The target is a DUF2019 domain-containing protein from Eubacteriales, and the binder is a nanobody.

Target sequence: MEQVQRLIEEFITACMRLQESEEAGDYKTTNLQYDKLKKIRANLRTIGKHAFEEIIPLISNENIYVRYNAAFSIIPIEPEKARNTLNEIANSRGIIAFTSKMTLQEWDNGNLKFD

Starting nanobody, numbered sequentially from its first residue: QVQLQESGGGLVQAGGSLRLSCAASGNISSINSVGWYRQAPGKERELVASISREGYTNYADSVKGRFTISRDNAKNTVYLQMNSLKPEDTAVYYCAASLGKGIFGIATYEKQYQYWGQGTQVTVSS

Co-folded model of the target and the binder:
């Protein structure tokens, strides 16, 4: 479905822009990309489960921010794949590694909140 | 524009307690995270604890179990309860606010914080 594929491409683009802005300390751009990712997830859910599941292959994307955001998004539907991906990211460096460590910690504590 | 005002610093004996307050004013709806940093003489400023709008918290390993970060939304104030204080906790403590969102709204790197208080001195005597 072209609509679903467009949303997945926008997801990837937003994650890549998020990496650039977050590493640069550009909070305005960072906030725009997080808001865009929320909207993309909401749109995929509105289309249906099959559309949201198109996020799953993104856990293998070459970009670490794409992998993180995909893994976080799929926790409710593919928890084992999500956990494996988050663990790999947590062993890397930088802001995204810390974010992944915190995600795992709050998940284990039962404190994660989803949009 | 966000303004942060720390209070509650002072001199305390080792083993004692202090409670720091960080009162926020201005455009407080834009704040996604508040953190406490500290800087001892001759050392780099380091994160002590942070708390997000949603209540997620993070602590430096050196203070876990001794310090507690909390917030009172009615007063727009973030607290750092410091118990079992040690001489190595002696530092200027800074409150900082981050406007960056994220999955947790929590920030851990200094460049993620846009607004800073003036600092309050905490001195722990042996």
């Amino acid at each position: 479905m072209e609509q679903v594929q467009r949303l997945i491409e926008e997801f990837i683009t937003a994650c890549m822009r998020l990496q650039e802005s977050e590493e640069a300390g550009d909070y305005k751009t960072t906030n725009l990309q997080y808001d865009k990712l929320k909207k993309i997830r909401a749109n995929l859910r509105t289309i249906g489960k099959h559309a949201f599941e198109e996020i799953i292959p993104l856990i293998s994307n070459e970009n670490i921010y794409v992998r993180y955001n995909a893994a976080f998004s799929i926790i409710p539907i593919e928890p084992e794949k999500a956990r494996n991906t988050l663990n790999e990211i947590a062993n890397s460096r930088g802001i995204i590694a810390f974010t992944s460590k915190m995600t795992l910690q709050e998940w284990d504590n039962g404190n994660l909140k989803f949009d | 524009q966000v303004q942060l005002q720390e209070s509650g610093g002072g001199l305390v004996q080792a083993g004692g307690s202090l409670r720091l307050s960080c009162a926020a004013s201005g455009n407080i709806s834009s704040i996604n995270s508040v953190g406490w940093y500290r800087q001892a003489p001759g050392k780099e400023r380091e994160l002590v604890a942070s708390i997000s709008r949603e209540g997620y918290t993070n602590y430096a390993d050196s203070v876990k179990g001794r310090f507690t970060i909390s917030r009172d939304n009615a007063k727009n104030t973030v607290y750092l309860q410091m118990n079992s204080l040690k001489p190595e906790d002696t530092a200027v403590y800074y409150c900082a606010a981050s406007l960056g969102k994220g999955i947790f709204g929590i920030a851990t790197y200094e460049k993620q914080y846009q607004y800073w208080g003036q600092g309050t001195q905490v001195t722990v005597s042996s």

Every structure and outcome described here was computed rather than measured, so each binding effect remains an estimate until experiments confirm it.

## Trial 1: S33G + F104H

This variant changed S33 in CDR1 to glycine and F104 in CDR3 to histidine. It ranked far worse than the starting design, which stayed the running best. S33 had no steady contact with the target. F104 sat among the target's T99, M102, T103, E106 and L112. The variant's own placement was too uncertain to read new contacts from it. Histidine is more polar than phenylalanine, which may suit this largely greasy pocket poorly, though the two changes were not separated.

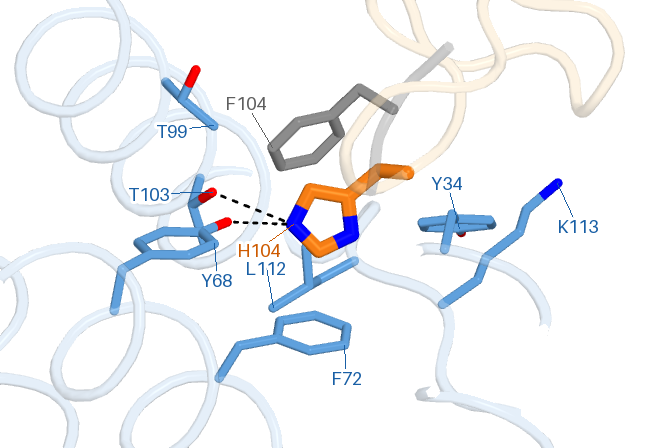
Close-up of F104H, with the old side chain in gray, the new one in orange and target residues including T99, T103 and L112 in blue. These views use one predicted model apiece and draw its polar contacts as dashes; the text goes by what most predictions agree on, which may be fewer bonds.

## Trial 2: K101N + K111Y

Here two CDR3 lysines were replaced, K101 by asparagine and K111 by tyrosine. The variant scored far below the running best and was not kept. K101 had formed a salt bridge with the target's D35 and lain against N31, which its backbone also hydrogen-bonded. The side chain of K111 had hydrogen-bonded to the backbone of E23. No reliable pose emerged for the variant. Asparagine has no charge to offer D35, a likely part of the problem, but K111Y may have contributed too.

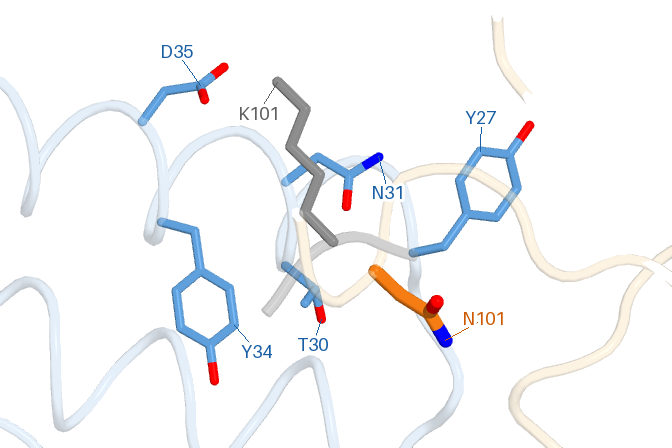
Close-up of K101N, laid onto the earlier design's pose, near target residues N31, Y34 and D35.

## Trial 3: G100M + I103Y

Both changes fell in CDR3, and each installed a larger side chain. The variant ranked better than the starting design and became the running best, carrying M100 and Y103 forward. G100 had made only marginal contact with the target's Y27 and N31; M100 lay against E22, G25, Y27 and T30. I103 had touched Y34, Y68 and F72; Y103 kept those neighbors, added N69, and hydrogen-bonded to R41 and N69. The backbone of G102 also gained a hydrogen bond to Y34. Methionine's greater reach probably helped, but this trial cannot divide the credit.

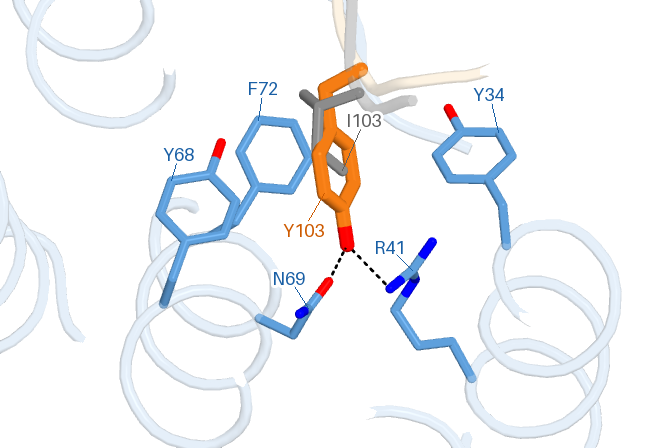
Close-up of I103Y beside target residues Y34, R41, Y68, N69 and F72.

## Trial 4: F104Y + Q112L

This variant gave F104 a hydroxyl group, as tyrosine, and replaced Q112 with leucine. It was predicted to destabilize the complex strongly, so the running best did not change. Y104 kept T99 and M102 but lost T103, E106 and L112. L112 of the binder still touched the target's I95, as Q112 had. Elsewhere, N58 lost F98 and the G102 backbone lost its bond to Y34. The added hydroxyl may fit poorly where F104 had been buried, although Q112L could share the blame.

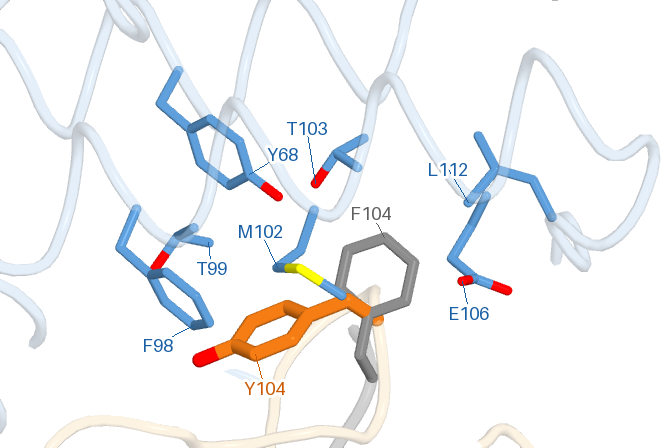
Close-up of F104Y among target residues T99, M102, T103, E106 and L112.

## Trial 5: K101L + T108F

Leucine replaced K101 and phenylalanine replaced T108. The result ranked far worse than the running best and was set aside. L101 kept the backbone hydrogen bond to N31 and still touched N31 and Y34, but the salt bridge with D35 was gone. F108 held on to F98 and added M102, so extra greasy contact did not rescue the variant. Losing the positive charge facing D35 is a plausible cause, with the effect of T108F unresolved.

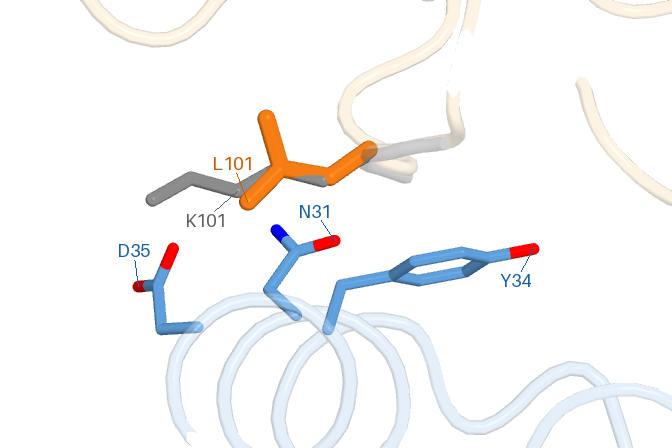
Close-up of K101L near target residues N31, Y34 and D35.

## Trial 6: Y103I + I106L

One change returned position 103 to its original isoleucine; the other swapped I106 for its isomer leucine. The variant scored above the running best and replaced it, carrying I103 and L106 forward alongside M100. Y103 had touched Y34, Y68, N69 and F72 and hydrogen-bonded to R41 and N69, whereas I103 touched only Y68 and F72. L106 kept the same partners as I106, F98 and M102. The contact list shrank while the prediction improved, so these contacts do not explain the gain.

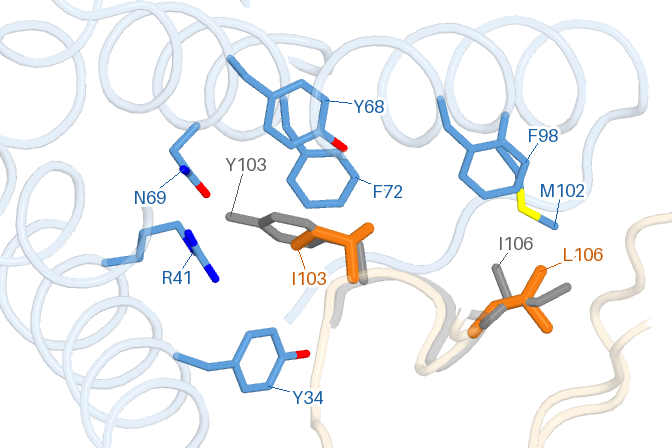
Close-up of Y103I and I106L, with target residues Y34, R41, Y68, N69, F72, F98 and M102.

## Trial 7: E54M + G102D + F104Y

This variant combined a CDR2 change, E54M, with two in CDR3. It was predicted to destabilize the complex by a large margin, leaving the running best in place. E54 had only grazed the target's K113, and M54 made no steady contact. D102 lost the backbone hydrogen bond to Y34. Y104 left its former pocket for Y34 and Y68, with a hydrogen bond to N69. Tyrosine's polar hydroxyl may have favored that new site, but the three changes cannot be ranked by blame.

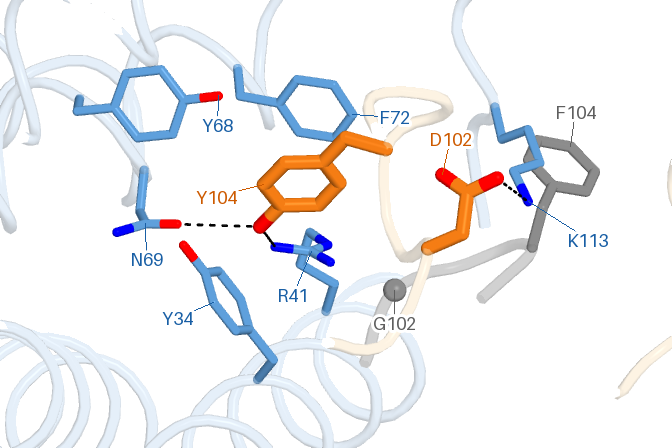
Close-up of F104Y and G102D, with the old binder laid onto the new pose, near target residues Y34, Y68, N69 and K113.

## Trial 8: E54D + F104Y + Y109F

Here E54 became the shorter aspartate, F104 gained a hydroxyl and Y109 lost one. The variant ranked far worse than the running best and was not carried forward. D54 still only grazed K113. Y104 stayed in the pocket this time, keeping M102, T103, E106 and L112 but losing T99. F109 still lay against G94 and I95 but could no longer hydrogen-bond to the backbone of G94, since that bond had come from tyrosine's side chain. Any of these changes might account for the drop.

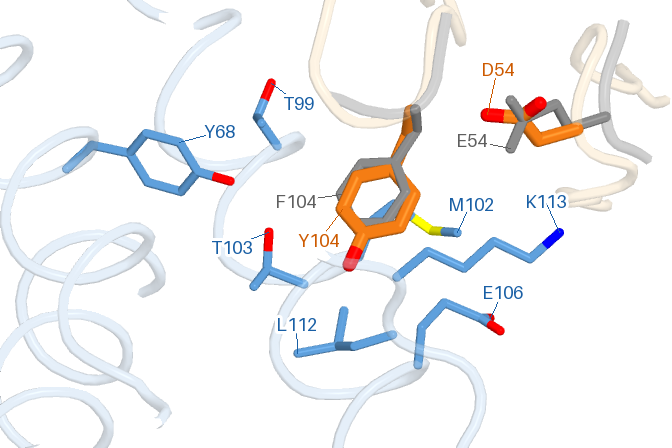
Close-up of F104Y and E54D near target residues T99, M102, T103, E106, L112 and K113.

## Trial 9: Y56E + T57I

Two neighboring CDR2 residues changed, Y56 to glutamate and T57 to isoleucine. The outcome was far below the running best, which was retained. Y56 had rested against the target's M102 and E106, and its side chain had hydrogen-bonded to the backbone of N111. T57 had only slight contact with M102. The variant's pose could not be trusted. Glutamate lacks the aromatic ring that Y56 set against M102, which may matter, though T57I is not excluded.

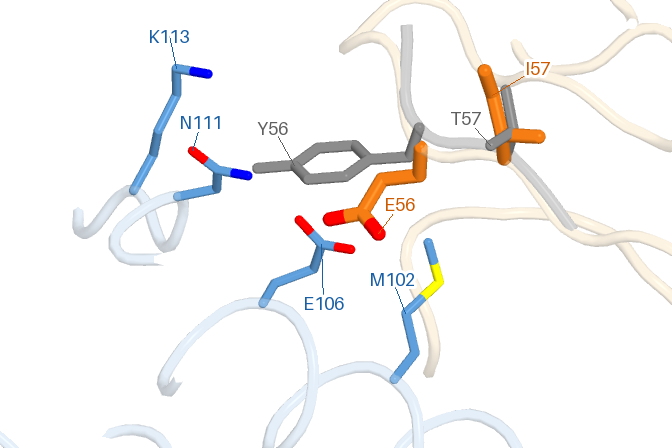
Close-up of Y56E and T57I, laid onto the earlier design's pose, near target residues M102, E106 and N111.

## Trial 10: G102K + Q112S

Lysine replaced G102 and serine replaced Q112. This variant ranked far worse, and the running best stood. The G102 backbone had hydrogen-bonded to Y34, while Q112 had made only light contact with E22 and I95. No dependable pose was found for the variant. A long side chain may not fit where glycine had none, but Q112S was changed at the same time.

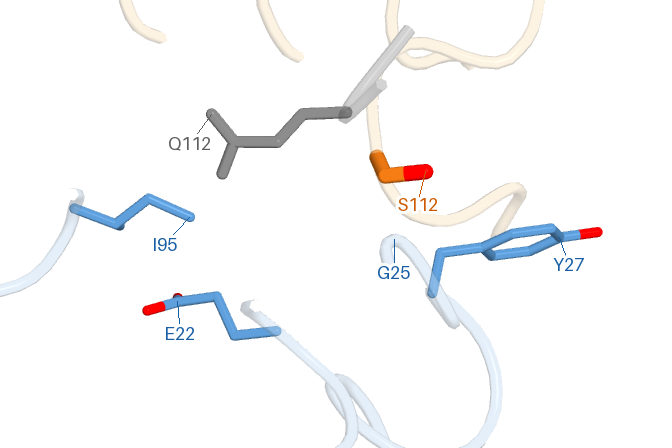
Close-up of Q112S, laid onto the earlier design's pose, near target residues E22 and I95.

## Trial 11: A107S + T108I + Y109T

Three consecutive CDR3 residues changed together. The variant was predicted to stabilize the complex relative to the running best and took its place, carrying S107, I108 and T109 forward. Position 107 had no steady target contact before or after. T108 had touched F98; I108 reached both F98 and I95. T109 kept I95 but lost G94 and the hydrogen bond to its backbone. K111 exchanged its bond to the E23 backbone for contact with A24. Isoleucine's larger greasy surface may suit I95 and F98, but the gain belongs to the trio.

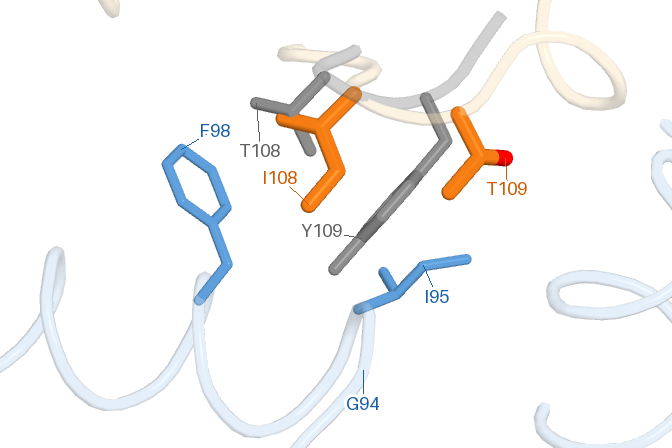
Close-up of Y109T and T108I beside target residues G94, I95 and F98.

## Trial 12: K101F + L106A

Phenylalanine replaced K101 and alanine replaced L106. The variant scored far below the running best and was dropped. K101 had held its salt bridge with D35 and touched N31, Y34 and D35; L106 had rested on F98 and M102. The modelled pose was too uncertain to trace. The changes removed a charge facing D35 and shortened a greasy side chain, either of which could weaken the predicted binding.

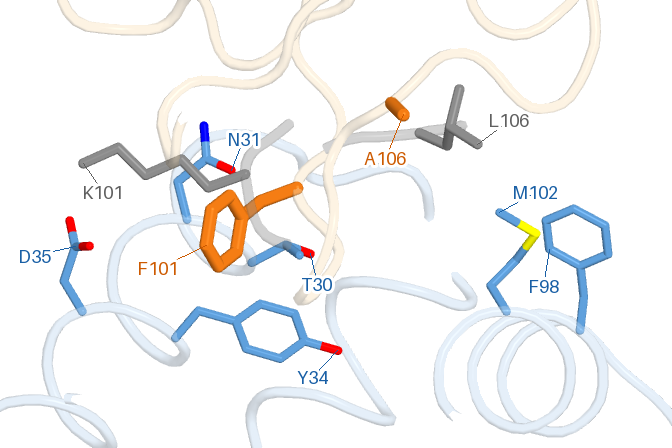
Close-up of K101F and L106A, with target residues N31, Y34, D35, F98 and M102.

## Trial 13: Y56R + L99P + I108F

This variant placed arginine at 56, proline at 99 and phenylalanine at 108. It ranked far worse than the running best, which was kept. R56 formed a salt bridge with E106 but lost M102. P99 preserved both the contact with Y27 and the backbone hydrogen bond to N31. F108 gave up I95, kept F98 and gained T99 and M102. N58 also lost F98. The new salt bridge evidently did not compensate, perhaps because arginine lacks tyrosine's aromatic ring, but no single change can be held responsible.

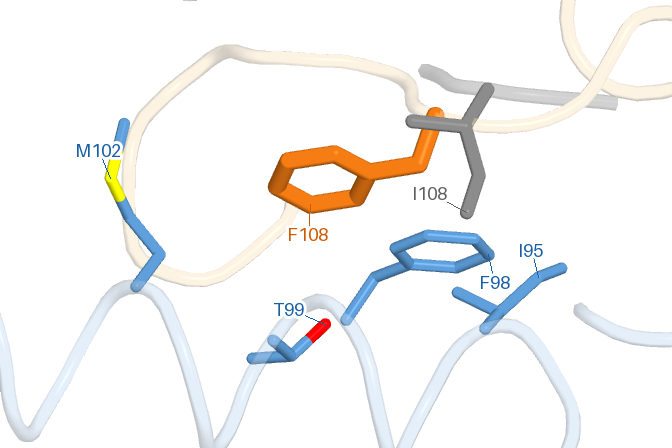
Close-up of I108F among target residues I95, F98, T99 and M102.

## Trial 14: L106A + K111R

Alanine replaced L106, and arginine replaced K111. The predicted effect was strongly destabilizing, so neither change was kept. A106 made only faint contact with F98 and lost M102. R111 left A24 and hydrogen-bonded to the backbone of E23. The G102 backbone lost its bond to Y34. Alanine is probably too small to fill the space leucine had occupied, although K111R was not tested alone.

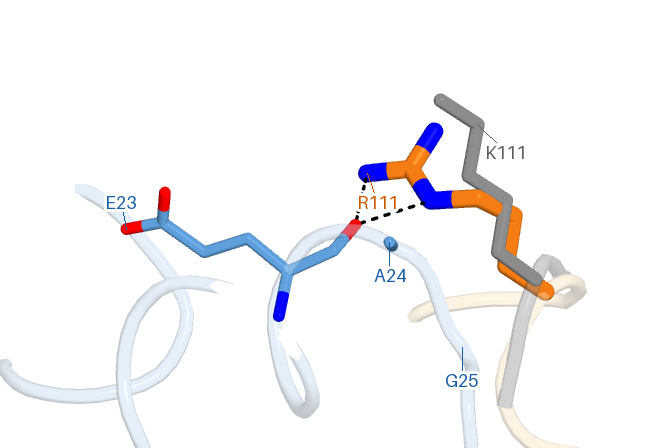
Close-up of K111R near target residues E23, A24 and G25.

## Trial 15: M100Y + I103F

Two greasy CDR3 residues became aromatic. The variant ranked far worse than the running best and went no further. Y100 kept G25, Y27 and T30, lost E22, and added D26 along with side-chain hydrogen bonds to the backbones of G25 and D26. F103 kept Y68 and F72 and gained Y34. L106 lost M102. Apart from those small losses, the contacts grew, so they do not explain the result.

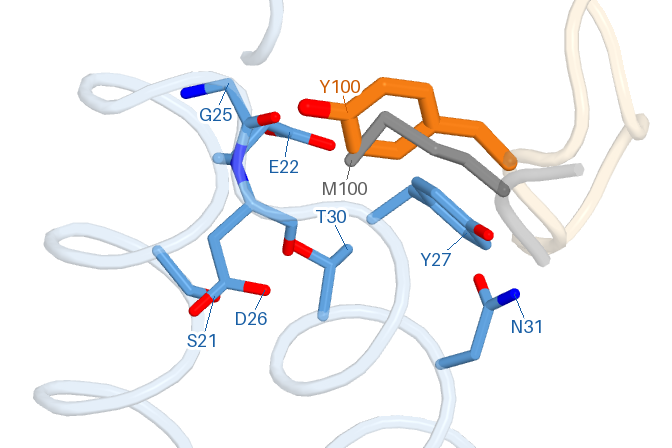
Close-up of M100Y near target residues E22, G25, D26, Y27 and T30.

## Trial 16: L99T + L106Y + T109M

Threonine replaced L99, tyrosine replaced L106 and methionine replaced T109. This combination scored far below the running best, which remained unchanged. T99 of the binder kept the backbone bond to N31 but lost the target's Y27. Y106 still met F98 and M102, and M109 still met I95. I108 and Q112 both lost I95. Threonine's smaller, more polar side chain may serve poorly beside Y27, but the other two changes could be equally important.

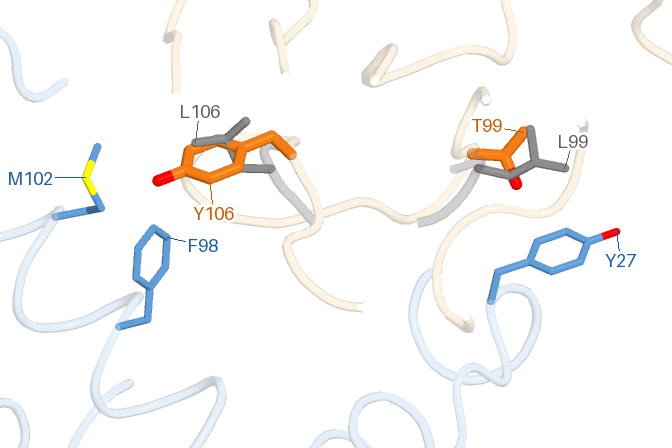
Close-up of L106Y and L99T near target residues Y27, F98 and M102.

## Trial 17: T57F + F104T

Phenylalanine replaced T57 in CDR2, and threonine replaced F104 in CDR3. The variant ranked far worse, and the running best held. F57 made no steady contact, where T57 had lightly met M102. T104 lost all five of F104's partners and only brushed K113. The G102 backbone also lost its bond to Y34. Threonine is probably too small and polar to replace phenylalanine here, with T57F a possible contributor.

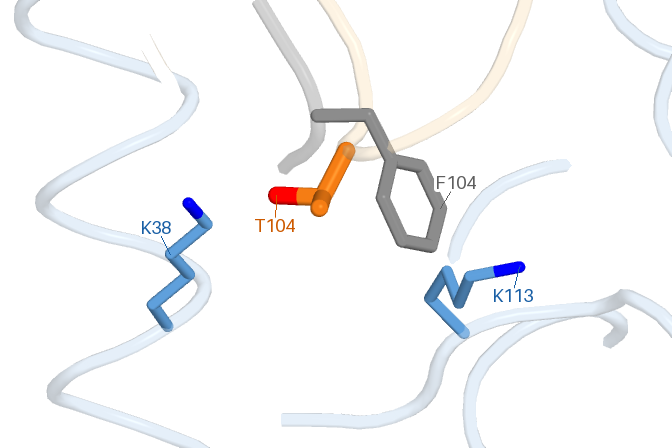
Close-up of F104T, with the old binder laid onto the new pose, near target residues K38 and K113.

## The final design

The overall best was the variant from trial 11. It differs from the starting nanobody by G100M, I106L, A107S, T108I and Y109T, and it ranked far better than that start.

Final nanobody: QVQLQESGGGLVQAGGSLRLSCAASGNISSINSVGWYRQAPGKERELVASISREGYTNYADSVKGRFTISRDNAKNTVYLQMNSLKPEDTAVYYCAASLMKGIFGLSITEKQYQYWGQGTQVTVSS

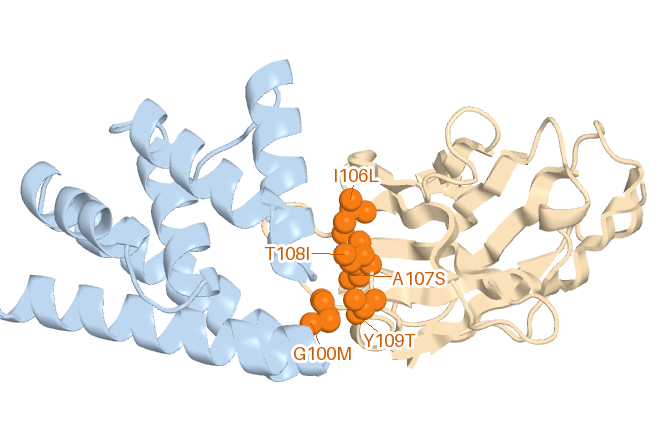
The whole final complex, with the target in pale blue, the binder in pale orange, and the side chains that differ from the start as orange spheres.

## What this target wants from a binder

The predictions favor a CDR3 that sets greasy side chains against the target's helices and keeps one well-placed positive charge. Position 104 favors phenylalanine beside T99, M102, T103, E106 and L112: histidine, tyrosine and threonine all appeared in much worse variants, always with other changes. Position 101 favors lysine facing D35, since asparagine, leucine and phenylalanine each came with a large drop.

Around F98, M102 and I95, the best combination used L106 and I108. Alanine or tyrosine at 106, and phenylalanine at 108, came with large losses. At 100, methionine outdid glycine in company with I103Y, while tyrosine fared badly alongside I103F. Isoleucine at 103 sits in the best design despite making fewer contacts than tyrosine. Glycine at 102 is best left alone, as aspartate and lysine both accompanied poor results.

In CDR2, Y56 is worth keeping: neither glutamate nor arginine served in its place, even when arginine gained a salt bridge with E106. More broadly, a longer contact list did not guarantee a better prediction. Because every variant combined changes, these preferences are strongest where several different partners gave the same answer, as at 101 and 104, and more tentative elsewhere.